# Side-chain replacements in a minibinder against a TlpA family protein disulfide reductase

The target is a TlpA family protein disulfide reductase from the FCB group.

Target sequence: MAAHEAGAQAPDFTLKDSDSQPHSLDSLKQDGLLLAAFYKVGCGTCKFSTPYFEKFYQAYKDKAGFQFWGVSQDTAEDTSAHMEEYNASFPNLLDETYWTSADYGLTNVPTLFLIDKDGEILQSSVGFSREDMNTMSEAVAGHLGEETVIISPPDDGAPDLKPG

Starting binder, 72 residues: LHFDPGMSAEEVEDLMVQVFGYYTKHYDSDDPKAVEARAQLLEMLPNYRKDPGSEEAKDKFRKFFEEFKAQQ

Predicted complex (target, then binder):
């Protein structure tokens, strides 16, 4: 895997969201866990994964101590069009210069990082992985003291793995 | 995009990220050529950051960049 792995420190960033408001790694992780989902609008596996990102977001969005953010490699306009196409509502940061993507070591998208408040990457996932989506959900639910939501149930028609 | 032998360490680093971005913007994300190119750049980038101004590291990127330009 080319992306940073569990145990590494997440590289710092400050990126703007779709409304041009700045967010830093520190501000997003300060209350607990951050799940950052890096993707590119035109990527087939990213398109496939978007409903699962939305399901993950919806499962925990009202709980203090966890944030889910997309990190799009595209413009605010293209990102918004993607979100509308997939009827998705998770918030997005924009990495249009690719600096943060390079810092995070991304050869492939989508790539997810579960990051704790100390900046440690607890888990990373490259491409679409049923197991990783469900184990990340288990970790988040455990942290929050909530019942685990199964993001990709067995036999939901998805492959176990779709490379990015 | 252009490589000049007189570029500063900061300018070389910026160009590395710009080429990484080119392979991200202008190729399908799973195109094997683009994936390999990003992997090579992601190997070079941290090594260059560790020793900015290394002529050996700069020359390694120059050779990569010349191959990149030849394919454009």
């Amino acid at each position: 895997m080319a992306a940073h792995e569990a145990g590494a420190q997440a590289p710092d960033f400050t990126l703007k969201d779709s409304d041009s408001q700045p967010h830093s790694l520190d501000s997003l992780k300060q209350d607990g866990l951050l799940l950052a989902a890096f993707y590119k609008v035109g990527c087939g596996t990213c398109k496939f994964s978007t409903p699962y990102f939305e399901k993950f977001y919806q499962a925990y969005k009202d709980k203090a101590g966890f944030q889910f953010w997309g990190v799009s490699q595209d413009t605010a306009e293209d990102t918004s069009a993607h979100m509308e196409e997939y009827n998705a509502s998770f918030p997005n940061l924009l990495d249009e210069t690719y600096w943060t993507s390079a810092d995070y070591g991304l050869t492939n998208v989508p790539t997810l990082f579960l990051i704790d408040k100390d900046g440690e990457i607890l888990q990373s996932s490259v491409g679409f992985s049923r197991e990783d989506m469900n184990t990340m959900s288990e970790a988040v639910a455990g942290h929050l003291g909530e019942e685990t939501v199964i993001i990709s149930p067995p036999d939901d028609g998805a492959p176990d793995l779709k490379p990015g | 995009l252009h490589f000049d032998p007189g570029m500063s360490a900061e300018e070389v680093e910026d160009l590395m990220v710009q080429v990484f971005g080119y392979y991200t913007k202008h190729y399908d994300s799973d195109d094997p050529k683009a994936v390999e190119a990003r992997a090579q750049l992601l190997e070079m980038l941290p090594n260059y950051r560790k020793d900015p101004g290394s002529e050996e590291a700069k020359d390694k990127f120059r050779k990569f960049f010349e191959e990149f330009k030849a394919q454009q």

Nothing here has been measured: both the structures and the effects of the replacements are computed predictions.

## The binder helices against target Tyr98 to Asn108

The first step, Val35Leu in binder helix 2, is predicted to be very damaging. Valine rests against target Asn108, whereas leucine only grazes Thr107 and Asn108. New backbone hydrogen bonds from binder Thr24 and Tyr27 to target Lys40 suggest that the longer side chain shifts how the binder sits. The starting design remains the baseline.

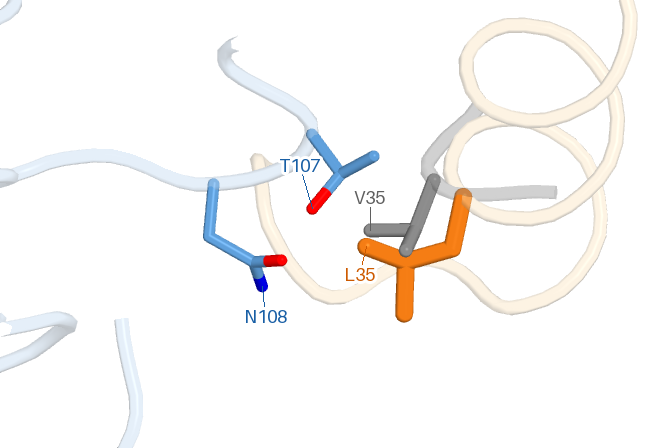
Val35Leu beside target Thr107 and Asn108, with the old side chain in gray, the new one in orange and target residues in blue. The close-ups each come from a single predicted structure, whose polar contacts are dashed; the description keeps to bonds found in a majority of the models.

Asp14Glu, in helix 1, ranks better and becomes the baseline. Aspartate hardly reaches target Trp99, while glutamate, one methylene longer, lies against it. That is the visible difference, though it does not establish that the closer contact causes the gain.

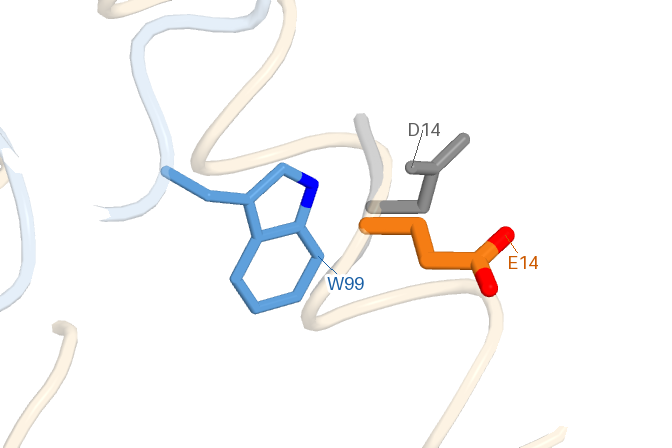
Asp14Glu next to target Trp99.

Phe20Trp, further along helix 1, scores far below the baseline. Phenylalanine nestles among target Tyr98, Ser101, Ala102 and Leu106, a largely nonpolar patch well suited to an aromatic ring. With tryptophan, the model cannot place the binder reliably, perhaps because the double ring is too wide for this space.

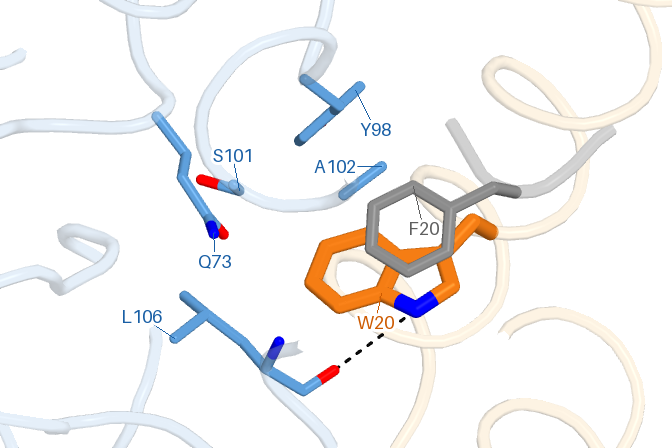
Phe20Trp with target Gln73, Tyr98, Ser101, Ala102 and Leu106.

For Ala39Asn in helix 2, the predicted effect is strongly negative. Both residues only brush target Thr107, so the local contact explains little. Elsewhere, binder Val35 loses target Asn108, binder Thr24 and Tyr27 gain backbone hydrogen bonds to target Lys40, and binder Ser29 bonds to the backbone of target Val109. The larger side chain may nudge the binder into a poorer position.

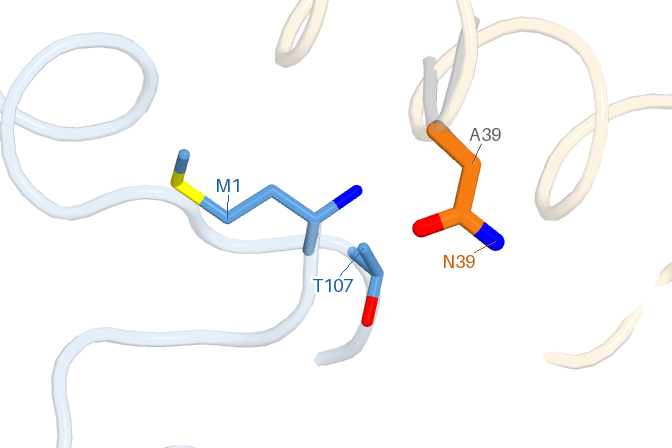
Ala39Asn near target Met1 and Thr107.

Ala39Pro, at the same position, is computed to be highly unfavorable. Alanine's light touch on target Thr107 gives way to a complex with no dependable arrangement. Proline lacks the backbone NH used in helical hydrogen bonding, so distortion of helix 2 is a likely cause.

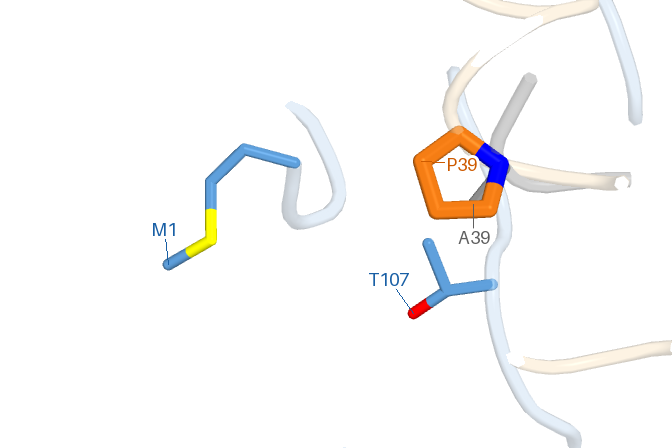
Ala39Pro near target Met1 and Thr107.

Back in helix 1, Lys25Gln ranks far worse than the baseline. Lysine lies against target Tyr98, and with glutamine the binder's placement becomes uncertain. Lysine's long aliphatic stem and positive charge can both suit an aromatic neighbor, but the contacts cannot show whether either accounts for so large a loss.

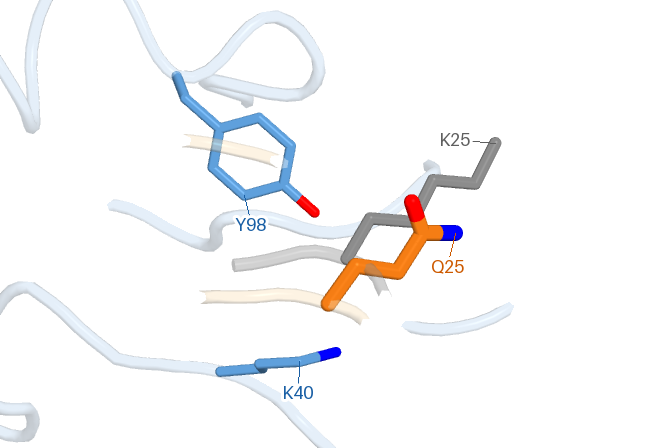
Lys25Gln with target Lys40 and Tyr98.

Phe20Tyr is predicted to be advantageous, and it joins Glu14 in the baseline. The ring keeps its contacts with target Tyr98, Ser101, Ala102 and Leu106, and adds a hydrogen bond to the Leu106 backbone. Taken with the tryptophan result, this suggests a site shaped for a single ring, with a polar partner available for a hydroxyl at its tip.

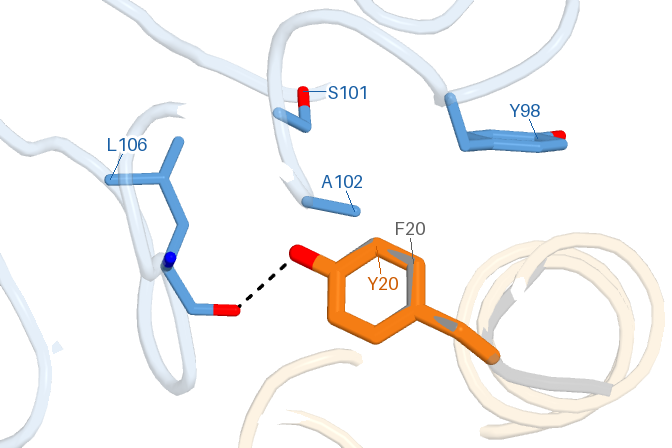
Phe20Tyr among target Tyr98, Ser101, Ala102 and Leu106.

Val17Ile, about a helical turn away, is predicted to be tolerated, with no real gain, so valine stays. Both branched hydrophobic side chains lean on target Trp99, and the extra carbon apparently adds little.

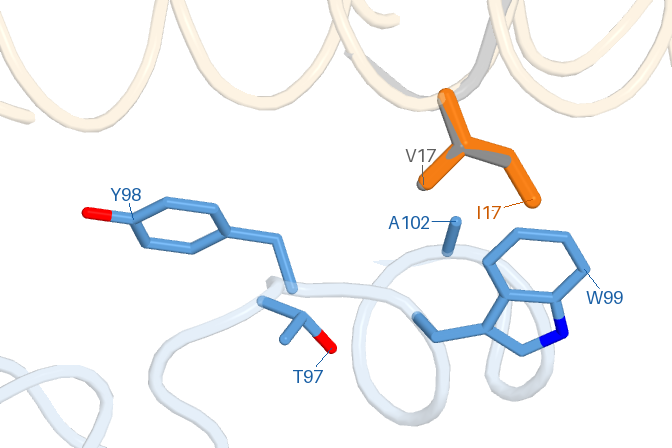
Val17Ile with target Thr97, Tyr98, Trp99 and Ala102.

## Around target Thr107, Trp99 and Asp103

Ala39Ser scores about level with the baseline and is not carried forward. Like alanine, serine just skims target Thr107, and it also comes faintly into contact with target Met1. Set beside asparagine and proline, it suggests that this position needs a small residue that leaves the helix intact.

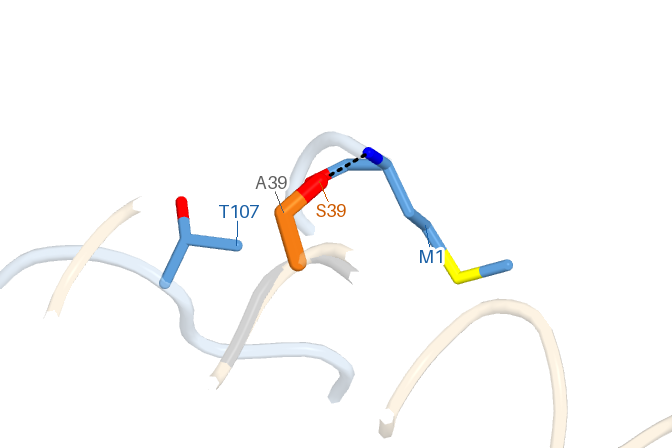
Ala39Ser near target Met1 and Thr107.

The neighboring replacement, Arg38Gln, has a large negative predicted effect. Arginine lies along target Thr107 and hydrogen bonds to its backbone, while the shorter, neutral glutamine scarcely reaches it. Binder Lys25, Val35 and Leu42 also lose their respective contacts with target Tyr98, Asn108 and Leu106. New contacts from binder Thr24 and Ser29 do not compensate, which suggests that arginine holds the binder in register with this target loop.

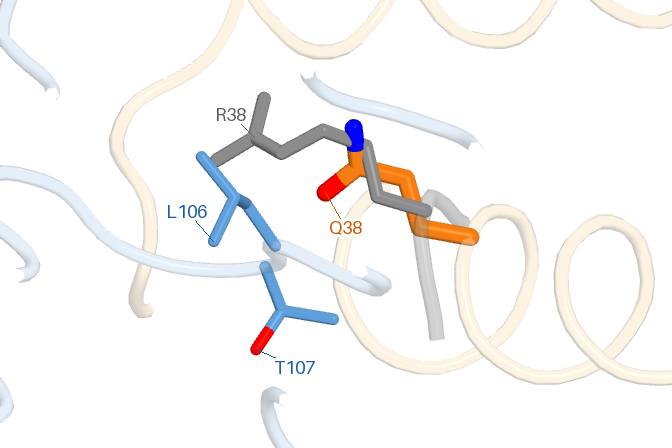
Arg38Gln beside target Leu106 and Thr107.

With Glu13Met in helix 1, the design ranks about the same, and the baseline keeps Glu13. Glutamate rests on target Trp99, which methionine only brushes. Binder Glu14 trades its packing on that tryptophan for a hydrogen bond, binder Val17 gains contact with target Tyr98 as binder Lys25 loses it, and binder Thr24 meets target Lys40. These changes seem to cancel out.

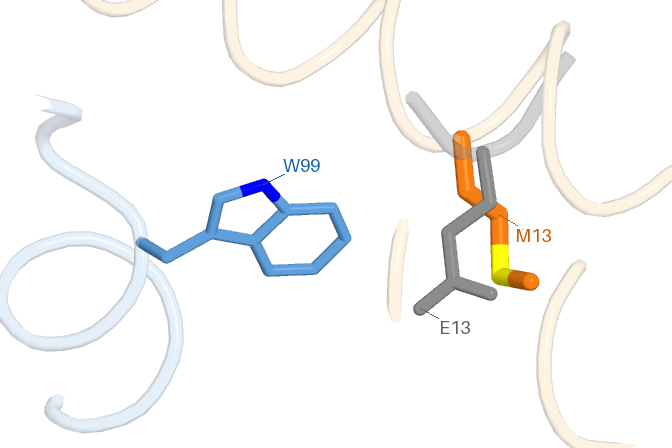
Glu13Met next to target Trp99.

Leu42His, in helix 2, is predicted to be severely damaging. Leucine covers target Ala102, Gly105, Leu106 and Thr107, where a helix runs into a loop. Of those target residues, histidine keeps only Gly105, and it picks up Ala2. A flat, polar ring is probably a poor substitute for an aliphatic side chain on this surface.

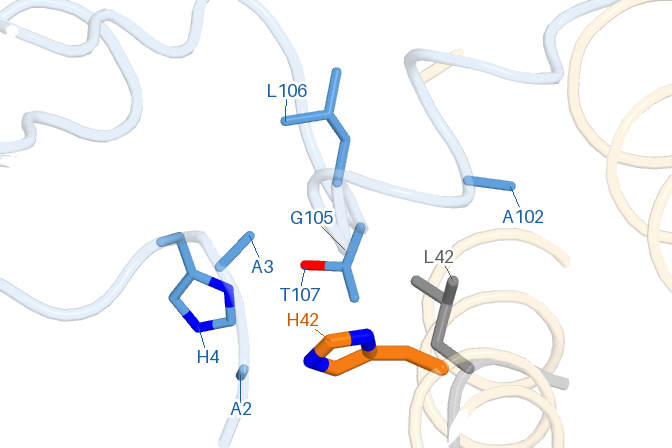
Leu42His with target Ala2, Ala3, His4, Ala102, Gly105, Leu106 and Thr107.

One turn further on, Leu45Tyr is computed to be unfavorable. Leucine has only marginal contact with target Ala102, whereas tyrosine presses against Ala102 and Asp103 and hydrogen bonds to the aspartate. The added contacts do not explain the decline. One possibility is that displacing water from the target's carboxylate costs more than the new bond returns.

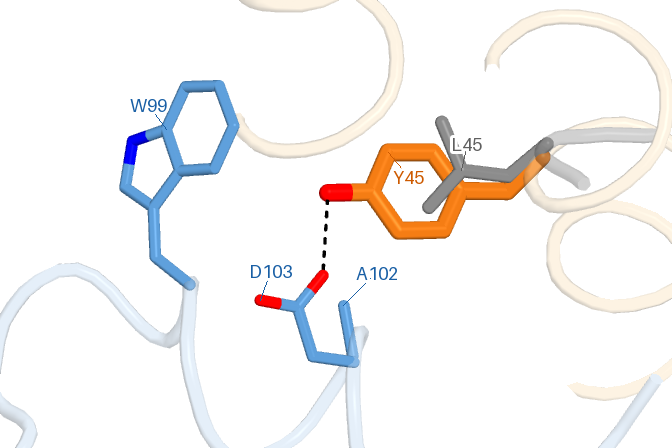
Leu45Tyr with target Trp99, Ala102 and Asp103.

## The surface near target Tyr98 and the Thr107 loop

Gly21Lys in helix 1 ranks far worse. Glycine sits just within reach of target Tyr98, and the lysine variant yields no trustworthy docking geometry. The helix may pass too close to the target here to accommodate a long, charged side chain.

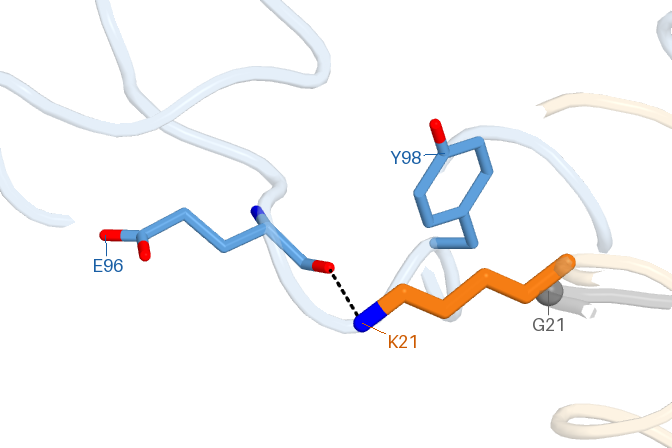
Gly21Lys near target Glu96 and Tyr98.

For Thr24Trp, also in helix 1, the predicted effect is positive, and the baseline now carries Glu14, Tyr20 and Trp24. Going into this step, threonine lies against target Tyr98 alone. Tryptophan keeps that contact and extends to target Gln73, Leu106, Thr107, Asn108 and Val109, so its broad ring plausibly fills space that threonine leaves empty. Binder Lys25 loses its contact with target Tyr98, which appears dispensable in this setting.

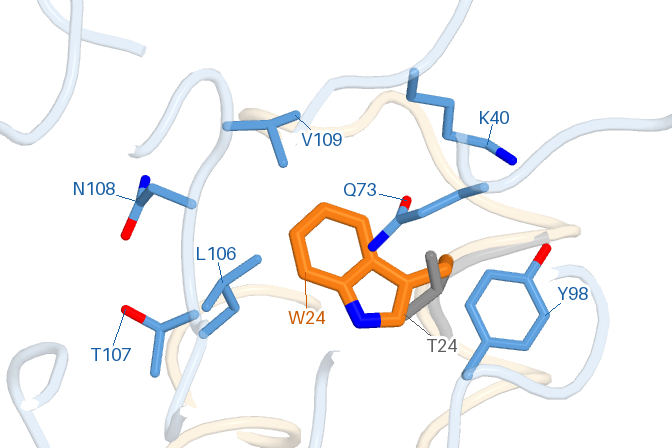
Thr24Trp among target Lys40, Gln73, Tyr98, Leu106, Thr107, Asn108 and Val109.

Glu14Tyr is computed to be neutral and is not kept. In the current baseline, glutamate has only a glancing contact with target Trp99. Tyrosine settles against that residue, but pairing the two aromatic side chains brings no evident benefit.

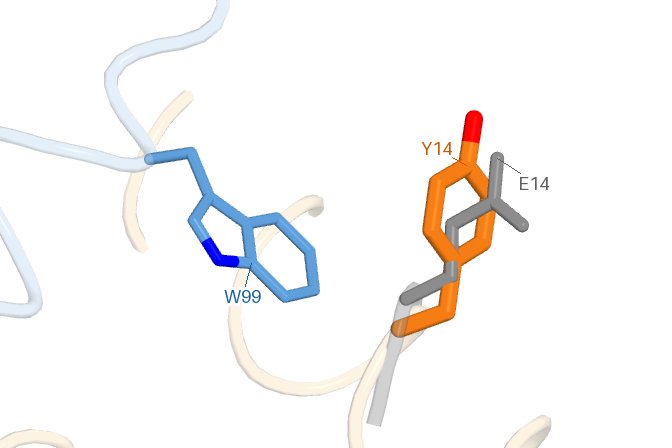
Glu14Tyr next to target Trp99.

Glu14Asn scores on a par with the baseline, so glutamate stays. Both side chains merely skim target Trp99. Since a short amide and a large aromatic each do about as well as glutamate, neither reach nor negative charge looks essential at this stage, and the earlier gain over aspartate has no clear explanation in the contacts.

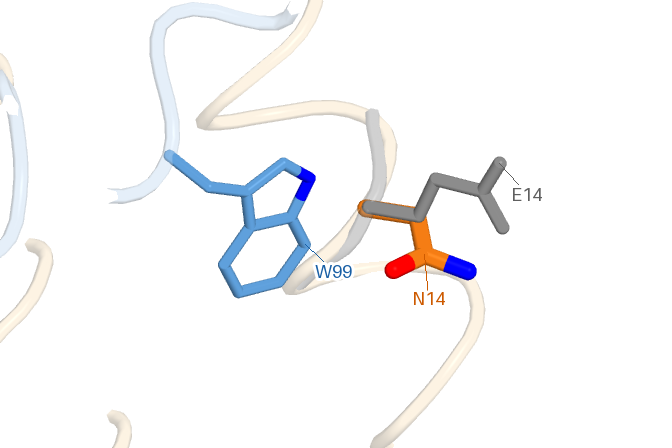
Glu14Asn next to target Trp99.

In helix 2, Arg38Glu scores far below the baseline. Arginine's hydrogen bond to the backbone of target Thr107 disappears, leaving only slight contact, and binder Val35 again comes away from target Asn108. Glutamate cannot donate a hydrogen bond to a backbone carbonyl. Because neutral glutamine also fares badly, the loss of arginine's reach and donor groups is a likelier cause than the negative charge alone.

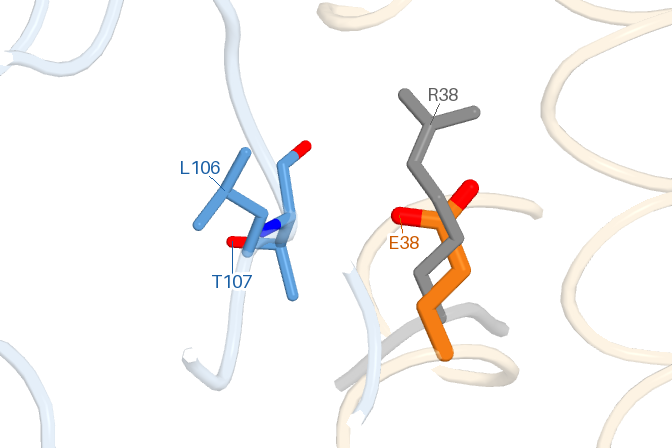
Arg38Glu beside target Leu106 and Thr107.

## The interface as a whole

The best design is Asp14Glu/Phe20Tyr/Thr24Trp. It ranks far better than the starting binder, and its interface is predicted with confidence.

Final sequence: LHFDPGMSAEEVEELMVQVYGYYWKHYDSDDPKAVEARAQLLEMLPNYRKDPGSEEAKDKFRKFFEEFKAQQ

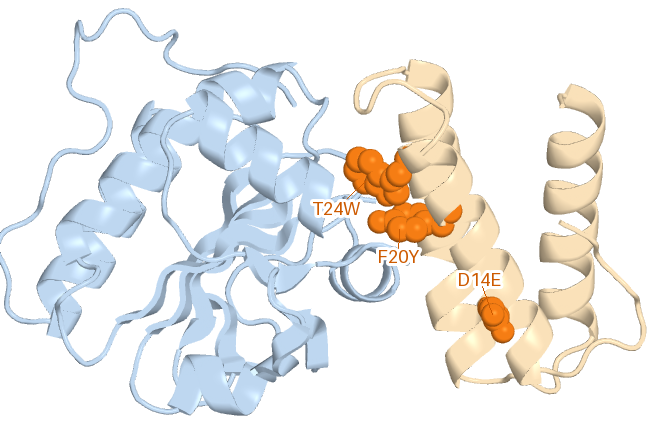
The final complex, with the target in pale blue, the binder in pale orange and the Asp14Glu/Phe20Tyr/Thr24Trp side chains as orange spheres.

On helix 1, the predictions favor aromatic residues sized to their sites. Binder Tyr20 fits against target Tyr98, Ser101 and Ala102, and in the final model it hydrogen bonds to the backbones of Ser101 and Leu106. Binder Trp24 spans the broader surface formed by target Gln73, Tyr98 and Leu106 through Val109. Binder positions 13, 14 and 17, around target Trp99, are more permissive, although glutamate is preferred to aspartate at 14.

On helix 2, they favor a compact Val35 against target Asn108, a long hydrogen-bond donor in Arg38 for the backbone of target Thr107, and an aliphatic Leu42 over target Ala102, Gly105 and Leu106. Binder Arg49 forms a salt bridge with target Asp103 in both the starting and final models, though no step tests its importance.

The predictions disfavor tryptophan at binder position 20, lysine at 21, glutamine at 25, leucine at 35, glutamine or glutamate at 38, histidine at 42 and tyrosine at 45. At position 39, they favor a small alanine or serine over asparagine or proline, even though that residue makes little contact with the target.